# Reading a minibinder interface on a DUF4258 protein

A tryptophan sits beside a methionine on a helix of the target, a DUF4258 domain-containing protein from Actinomycetes. Charged residues lie around this greasy patch, and a 93-residue minibinder meets the site with two helices.

Target: MWHHLCYGFEVKIVRTTHFQQEQAADEITESEIALAWMRPELERESQDHPGAVVRTATVPDGSRVTVVGRSSSETLIFITTWRH

Starting binder: QLSSPLFRRIIRPMYRILEPKFDHFTAIQEPTAARIRAIRRRLRRAEKKGKKKGGKGSKEDEEELAVLEAETKETGAIISMLMKAMLFLQSLQ

This is the structural model for those sequences.
């Protein structure tokens, strides 16, 4: 009972294999991803990924990080990311 | 946004509790991440020069790296949890 009631209280985040590879390659931290997604300086619709949003922020080291994500129901799928 | 009593009485106060915590943990993780990158860079340079892995300086670096990586995993999980909760509250607006 309680497990079913708890599933509706948060957005599920899924990181694709590609996202994880790009995150590791550019050494992008969880805080940088979260800052780009929650505090974007720039936002646009993705042309390559239908229904996805591209968000970019300047992170504390002065670099810029972009995250591409798609919302579907109560799920956010992180598709790709890079450091500029 | 929502001008309803639900927004003013429940959603906004909950978001205002989470937001400072999100800022706090992101601020904690960034210096730790910078330290991790510096240590990794030092270890890579030592490897490139052919220095023996497991020497005294390298062992101390690897031990510190393990501690810092455990710290970032912990703070990263907290940041992820906060982001999920904040996104849920935003979806109710």
């Amino acid at each position: 009972m309680w497990h079913h009631l708890c599933y509706g209280f948060e957005v599920k985040i899924v990181r694709t294999t590609h996202f994880q590879q790009e995150q590791a390659a550019d050494e992008i931290t969880e805080s940088e991803i979260a800052l780009a997604w929650m505090r974007p300086e720039l936002e646009r619709e993705s042309q390559d990924h239908p229904g996805a949003v591209v968000r970019t922020a300047t992170v504390p080291d002065g670099s810029r990080v972009t995250v591409v994500g798609r919302s579907s129901s109560e799920t956010l799928i992180f598709i790709t990311t890079w450091r500029h | 946004q929502l001008s309803s009593p639900l927004f003013r009485r429940i959603i906004r106060p909950m978001y205002r509790i989470l937001e400072p915590k999100f800022d706090h943990f992101t601020a904690i993780q960034e210096p730790t991440a910078a330290r991790i990158r510096a240590i990794r860079r030092r270890l890579r340079r030592a490897e490139k020069k052919g220095k023996k892995k497991g020497g005294k300086g390298s062992k101390e670096d690897e031990e510190e790296l393990a501690v810092l990586e455990a710290e970032t995993k912990e703070t990263g999980a907290i940041i992820s949890m906060l982001m999920k909760a904040m996104l849920f509250l935003q979806s109710l607006q």

Every structure and outcome here is computed, and none is measured. Mutations always belong to the binder, and each design modifies the reference, the best design so far.

## Design 1

Aspartate 23 to leucine, alanine 33 to leucine and lysine 84 to arginine come first. Asp23 forms a salt bridge with target Arg39, Ala33 grazes target Thr29, and Lys84 lies against target Glu10, Val11 and Ile13.

The set is predicted to weaken binding greatly. Arg84 pairs with Glu10 and Leu33 meets Thr29, but Leu23 merely touches Arg39. Losing that charge pair may be the cost.

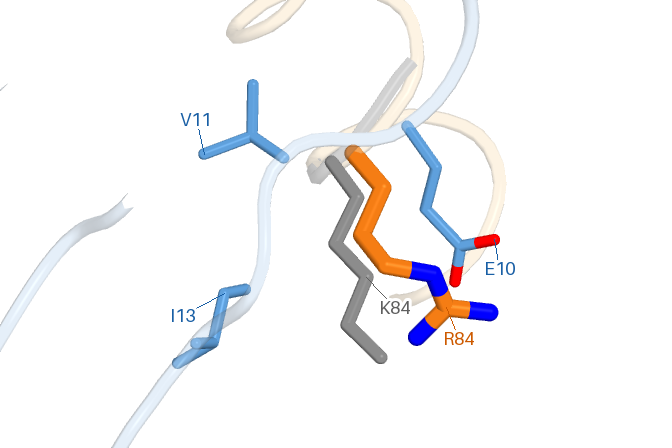
Lysine 84 to arginine near target Glu10, Val11 and Ile13, with the old side chain gray, the new orange and the target blue. These views use one predicted model apiece and draw its polar contacts as dashes; only those that persist from model to model count as bonds in the text.

## Design 2

The mutations are glutamine 29 to methionine, methionine 83 to threonine and phenylalanine 88 to leucine. On the target, Gln29 hydrogen-bonds to Ser31 and the Glu30 backbone, Met83 touches Ile13, Ala34, Met38 and Phe78, and Phe88 covers Gly8 through Glu10.

The modelled interface deteriorates sharply. Met29 loses the hydrogen bonds, Thr83 reaches only Met38, and Leu88 only Phe9. Smaller side chains probably leave hydrophobic surface uncovered.

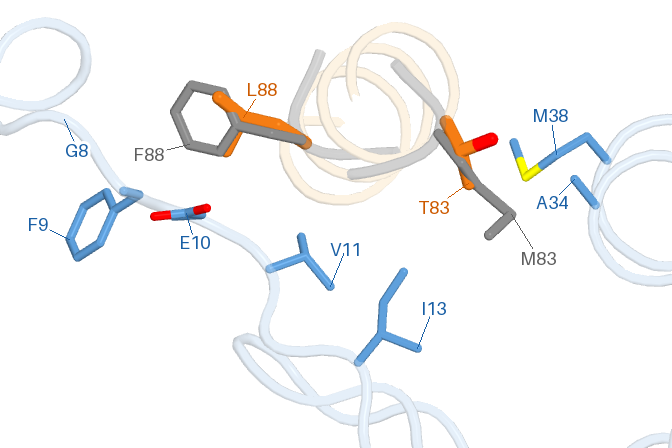
Methionine 83 to threonine and phenylalanine 88 to leucine, with target Phe9, Ile13 and Met38.

## Design 3

Glutamate 30 to methionine joins arginine 37 to lysine and arginine 44 to lysine. Glu30 hydrogen-bonds to target Thr29 and Ser31, close to the like-charged Glu32. Arg37 bonds to target Glu32 and the Glu27 backbone, while Arg44 brushes Glu27.

This ranks worse. Met30 removes the repulsion but also the hydrogen bonds, Lys37 only touches Glu27, and Lys44 has no steady partner. The lost polar contacts likely outweigh the relief.

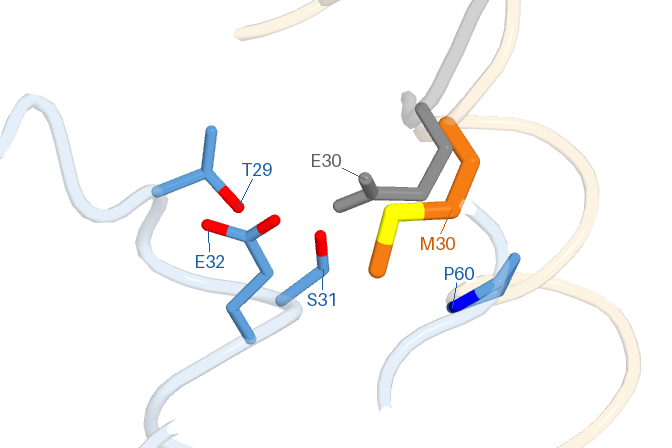
Glutamate 30 to methionine beside target Thr29, Ser31, Glu32 and Pro60.

## Design 4

Glutamine 29 to histidine and phenylalanine 88 to tryptophan alter the residues facing target Ser31 and the Gly8 to Glu10 stretch.

The predicted effect is strongly negative. His29 touches Ser31 without hydrogen bonding, and Trp88, although larger, loses Gly8. Either loss could matter.

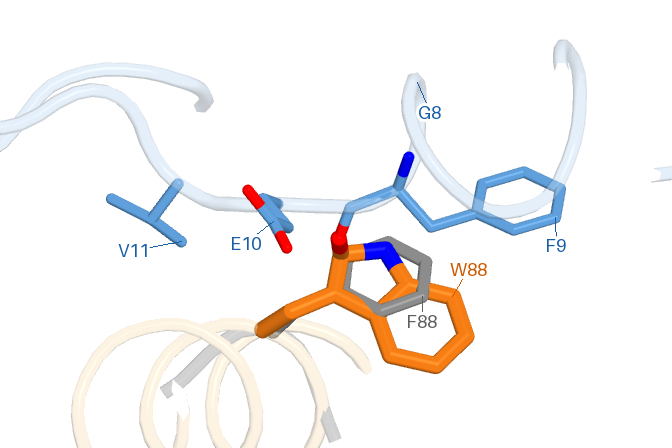
Phenylalanine 88 to tryptophan against target Gly8 through Val11.

## Design 5

Glutamine 29 to tryptophan comes with alanine 85 to threonine. Gln29 hydrogen-bonds around target Ser31, and Ala85 has no steady contact.

The modelled interface improves, making this the reference. The binder shifts, and Trp29 spreads across target Ser31, Glu32, Leu35 and Pro60. Thr85 touches target Cys6 and hydrogen-bonds to the Phe9 backbone. The broad ring may repay the lost hydrogen bonds as methionine and histidine could not, though neither mutation is tested alone.

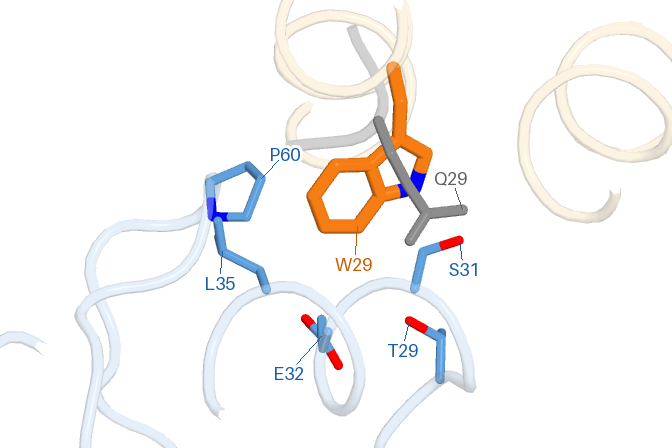
Glutamine 29 to tryptophan near target Ser31, Glu32, Leu35 and Pro60, with the old binder overlaid on the new pose.

## Design 6

Next are glutamate 19 to serine and lysine 84 to leucine. Glu19 pairs with target Arg39. Lys84 touches target Glu10 and Ile13 and now shares a backbone hydrogen bond with Val11.

The pair is predicted to impair binding. Ser19 hydrogen-bonds to Arg39, but Leu84 keeps only Ile13. A branched, uncharged side chain may sit poorly beside the acidic Glu10.

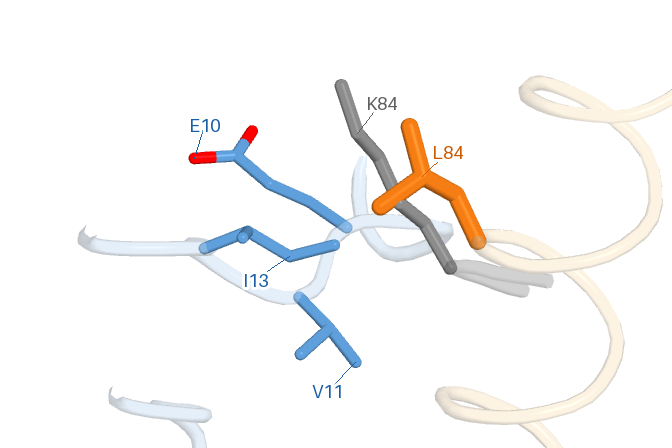
Lysine 84 to leucine beside target Glu10, Val11 and Ile13.

## Design 7

Phenylalanine 22 to valine and aspartate 23 to glutamate change neighbors on the first helix. Phe22 rests on target Met38, and Asp23 pairs with target Arg39.

The design ranks far worse, and no reliable pose emerges to show new contacts. Valine may be too short for Met38, or glutamate may misplace its charge.

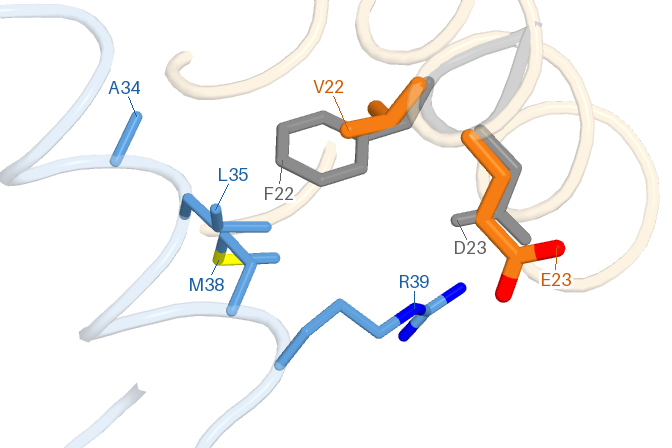
Phenylalanine 22 to valine and aspartate 23 to glutamate, overlaid on the earlier pose near target Met38 and Arg39.

## Design 8

Glutamate 19 to serine returns, with glycine 76 to threonine and methionine 81 to lysine. On the target, Glu19 pairs with Arg39, Gly76 skims Ser31, and Met81 touches Trp2 and Cys6.

These mutations are predicted to strengthen binding and are carried forward as the reference. Lys81 forms a salt bridge with target Glu10, Ser19 hydrogen-bonds to Arg39, and Thr76 still only skims Ser31. The charge pair is a plausible cause. Ser19 appears here too, which points suspicion in design 6 toward Leu84.

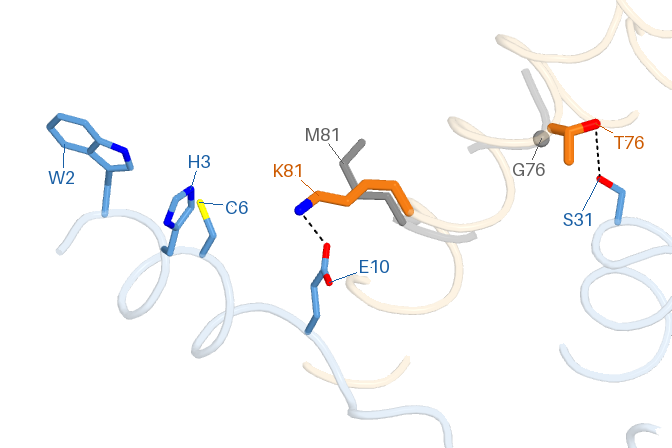
Methionine 81 to lysine and glycine 76 to threonine, with target Trp2, Cys6, Glu10 and Ser31.

## Design 9

Lysine 84 to arginine accompanies serine 91 to asparagine. Lys84 lies along target Glu10, Val11 and Ile13, and Ser91 hydrogen-bonds to the target's Ser73 backbone.

The ranking hardly moves, so the reference stays. Arg84 keeps the Val11 bond and pairs with Glu10, while Asn91 also bonds to target Ser72. These extra bonds may gain little because water competes for them.

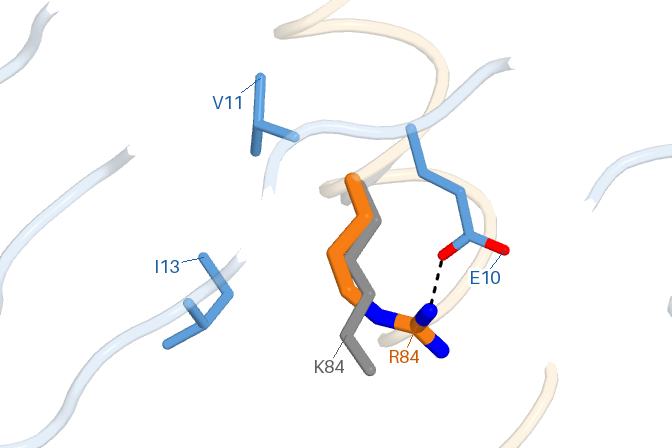
Lysine 84 to arginine with target Glu10, Val11 and Ile13.

## Design 10

Here the mutations are lysine 21 to arginine, glutamate 30 to lysine and arginine 40 to tyrosine. Only Glu30 has a steady contact, with target Pro60.

Predicted binding is essentially unchanged. Lys30 still touches Pro60 and the others remain free, suggesting that charge at position 30 matters little in this pose.

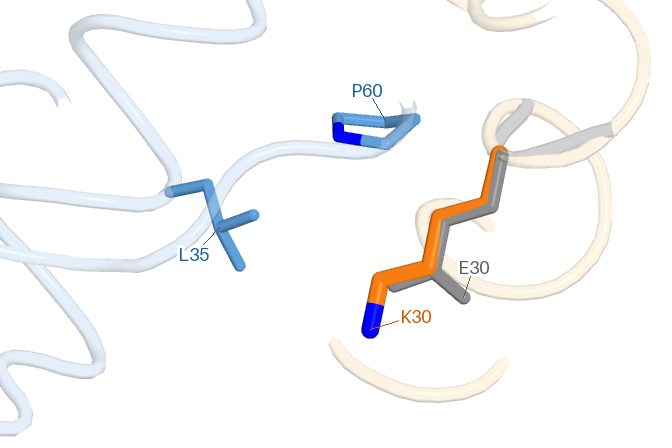
Glutamate 30 to lysine near target Leu35 and Pro60.

## Design 11

Lysine 21 to arginine is combined with lysine 84 to arginine. Lys21 has no steady partner, and Lys84 lies along target Glu10, Val11 and Ile13.

The result is level with the reference. Arg21 stays free, and Arg84 again pairs with Glu10 while preserving the Val11 bond. Either long, positive side chain seems to suit position 84.

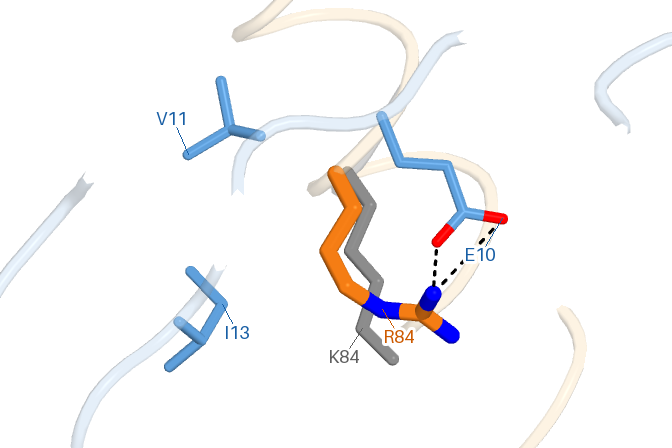
Lysine 84 to arginine alongside target Glu10, Val11 and Ile13.

## Design 12

Alanine 34 to isoleucine comes with arginine 37 to glutamine. Ala34 touches target Pro60. Arg37 pairs with target Glu27 and Asp61 but lies near the positive target Arg83.

The predicted effect is neutral. Ile34 keeps Pro60, and Gln37 simply touches Asp61. Losing attraction and repulsion together may balance out.

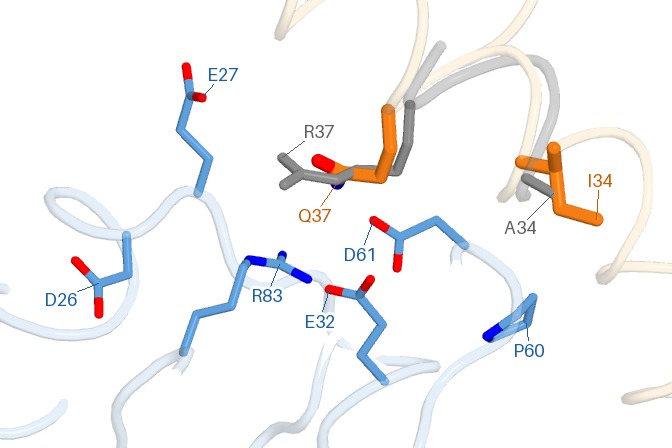
Arginine 37 to glutamine and alanine 34 to isoleucine among target Glu27, Pro60, Asp61 and Arg83.

## Design 13

Arginine 41 to tyrosine and lysine 84 to phenylalanine replace charges with rings. Arg41 pairs with target Asp61, and Lys84 meets target Glu10, Val11 and Ile13.

Predicted binding weakens markedly. Tyr41 finds no steady partner, and Phe84, like leucine before it, retains only Ile13. Both acidic areas probably prefer positive neighbors.

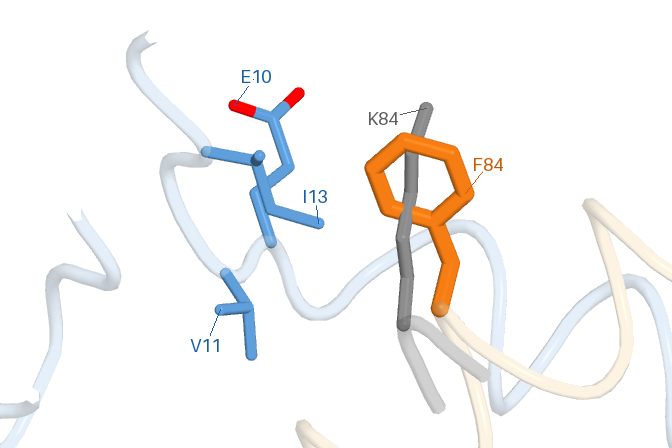
Lysine 84 to phenylalanine near target Glu10, Val11 and Ile13.

## Design 14

The mutations are alanine 34 to arginine and threonine 85 to valine. Ala34 meets target Pro60, while Thr85 now only brushes target Phe9 and Glu10.

This ranks about the same. Arg34 keeps Pro60 and Val85 touches target Cys6, so the threonine hydroxyl appears dispensable here.

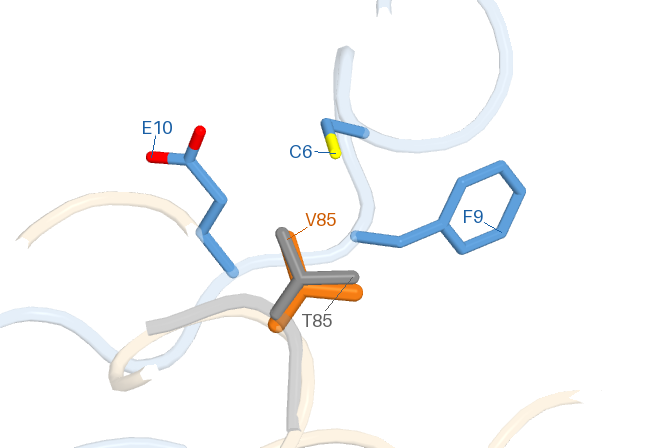
Threonine 85 to valine beside target Cys6, Phe9 and Glu10.

## Design 15

Phenylalanine 22 to methionine joins arginine 37 to alanine and isoleucine 79 to valine. On the target, Phe22 covers Ala34, Met38 and Arg39, Arg37 bridges Glu27 and Asp61, and Ile79 grazes Ser31 and Ala34.

The predicted effect is severely negative, with no trustworthy pose. Since glutamine is tolerated at 37 and design 7 also replaces Phe22, the missing ring is the leading suspect.

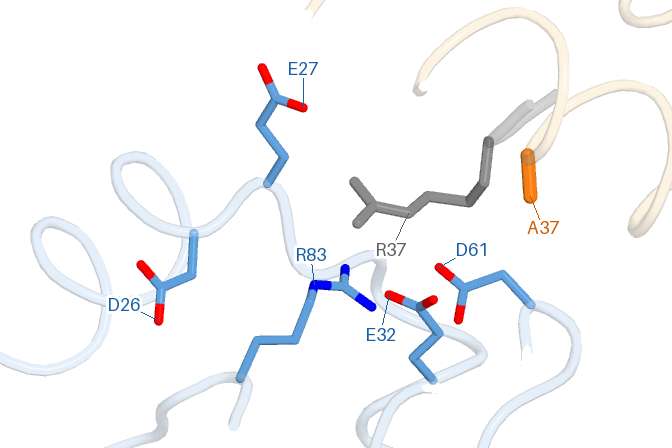
Arginine 37 to alanine, overlaid on the earlier pose near target Glu27, Asp61 and Arg83.

## Design 16

Serine 19 to glutamine is paired with leucine 87 to tryptophan. Ser19 hydrogen-bonds to target Arg39, and Leu87 nestles against target Val11, Trp37 and Met38.

The modelled interface deteriorates badly. Gln19 scarcely reaches Arg39. Trp87 leaves Trp37 and Met38 for target Ser71 and Glu74 through Leu76, and both the Lys81 salt bridge and the Lys84 backbone bond disappear. The ring is probably too bulky for leucine's place.

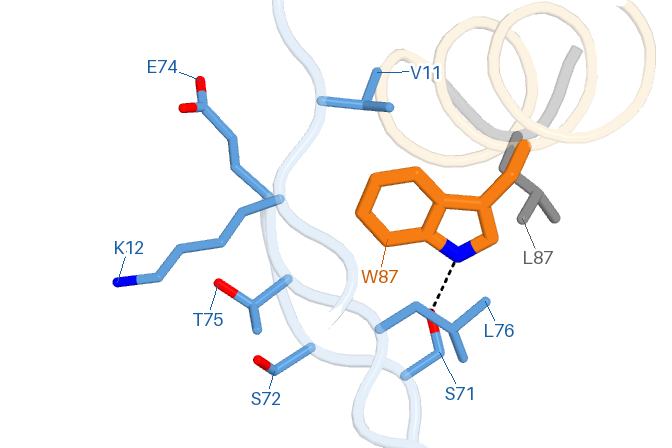
Leucine 87 to tryptophan with target Val11, Ser71 and Glu74 through Leu76.

## Design 17

Glutamate 30 to proline and alanine 33 to serine change residues that both touch target Pro60.

The design ranks worse. Ser33 hydrogen-bonds to target Glu32, but Pro30 only grazes Pro60, and binder Ala34 loses it. Proline lacks a backbone amide hydrogen and may distort the helix.

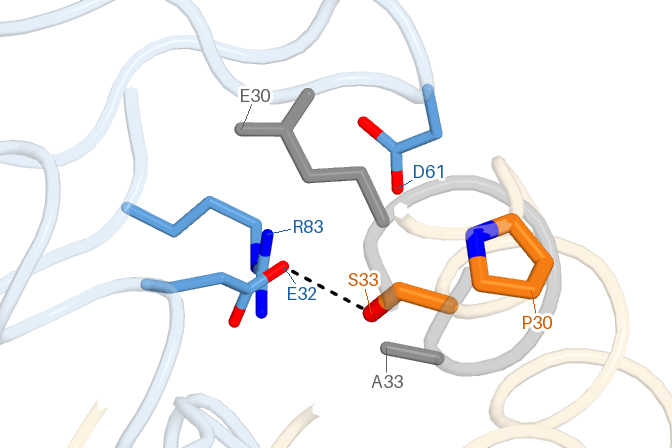
Alanine 33 to serine and glutamate 30 to proline near target Glu32, Asp61 and Arg83, with the old binder overlaid on the new pose.

## Design 18

Alanine 34 to isoleucine and arginine 37 to glutamine return, with threonine 76 to serine. The old residues respectively touch target Pro60, pair with Glu27 and Asp61, and skim Ser31.

Predicted binding holds steady. Ile34 and Gln37 behave as in design 12, and Ser76 hydrogen-bonds to Ser31 with no evident benefit.

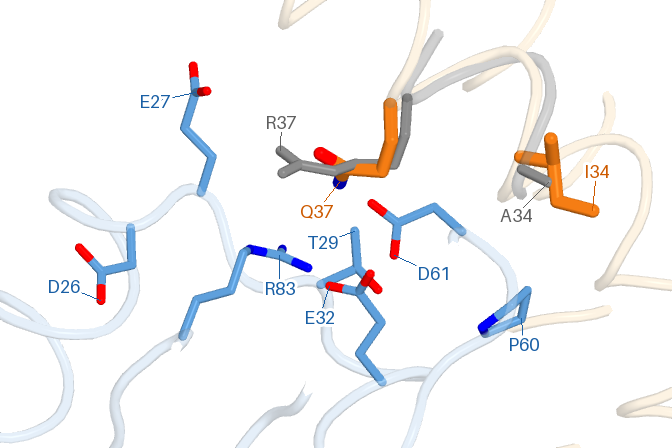
Arginine 37 to glutamine and alanine 34 to isoleucine, with target Glu27, Pro60, Asp61 and Arg83.

## Design 19

Glutamate 30 to arginine and alanine 34 to leucine accompany leucine 87 to phenylalanine. The first two positions touch target Pro60, and Leu87 meets target Val11, Trp37 and Met38.

The set is predicted to impair binding heavily. Arg30 and Leu34 keep Pro60, but Phe87 abandons Trp37 and Met38 for target Ser71, Thr75 and Leu76. This echoes tryptophan, again suggesting that a ring fits poorly.

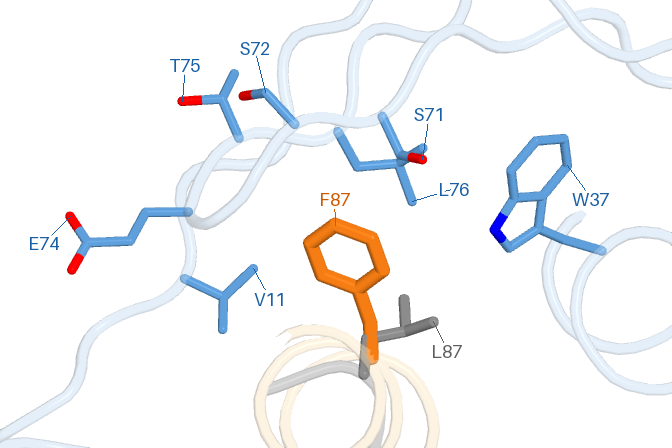
Leucine 87 to phenylalanine among target Val11, Trp37, Ser71, Thr75 and Leu76.

## What the target wants

The best is design 8, which ranks better than the start and has a confidently predicted interface. It carries Ser19, Trp29, Thr76, Lys81 and Thr85.

Final binder: QLSSPLFRRIIRPMYRILSPKFDHFTAIWEPTAARIRAIRRRLRRAEKKGKKKGGKGSKEDEEELAVLEAETKETTAIISKLMKTMLFLQSLQ

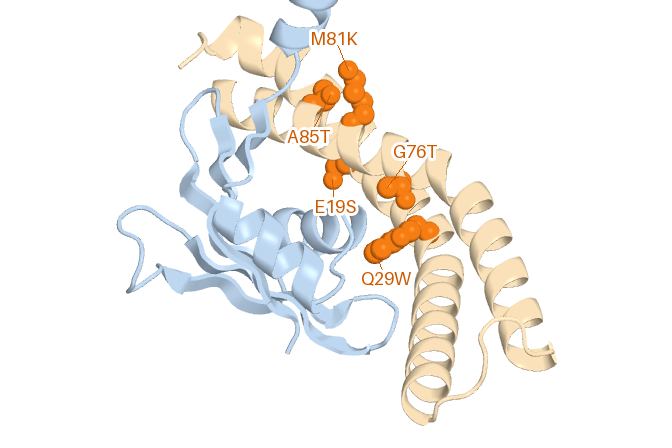
The final complex, with the target pale blue, the binder pale orange and the changed side chains as orange spheres.

Because the mutations come in groups, each preference is an inference. The predictions favor a hydrophobic center around target Met38, with an aromatic ring at binder position 22, methionine at 83 and leucine at 87. They also favor Phe88 against target Phe9, and a broad tryptophan at 29 spanning target Leu35 and Pro60.

Around that center, they favor complementary polar groups: Asp23 and Ser19 at target Arg39, Arg41 at target Asp61, and Lys81 with lysine or arginine at 84 beside target Glu10. Binder positions 21, 34 and 40 appear permissive. The predictions argue against shrinking 22 or 83, placing rings at 87, making 84 hydrophobic or putting proline at 30.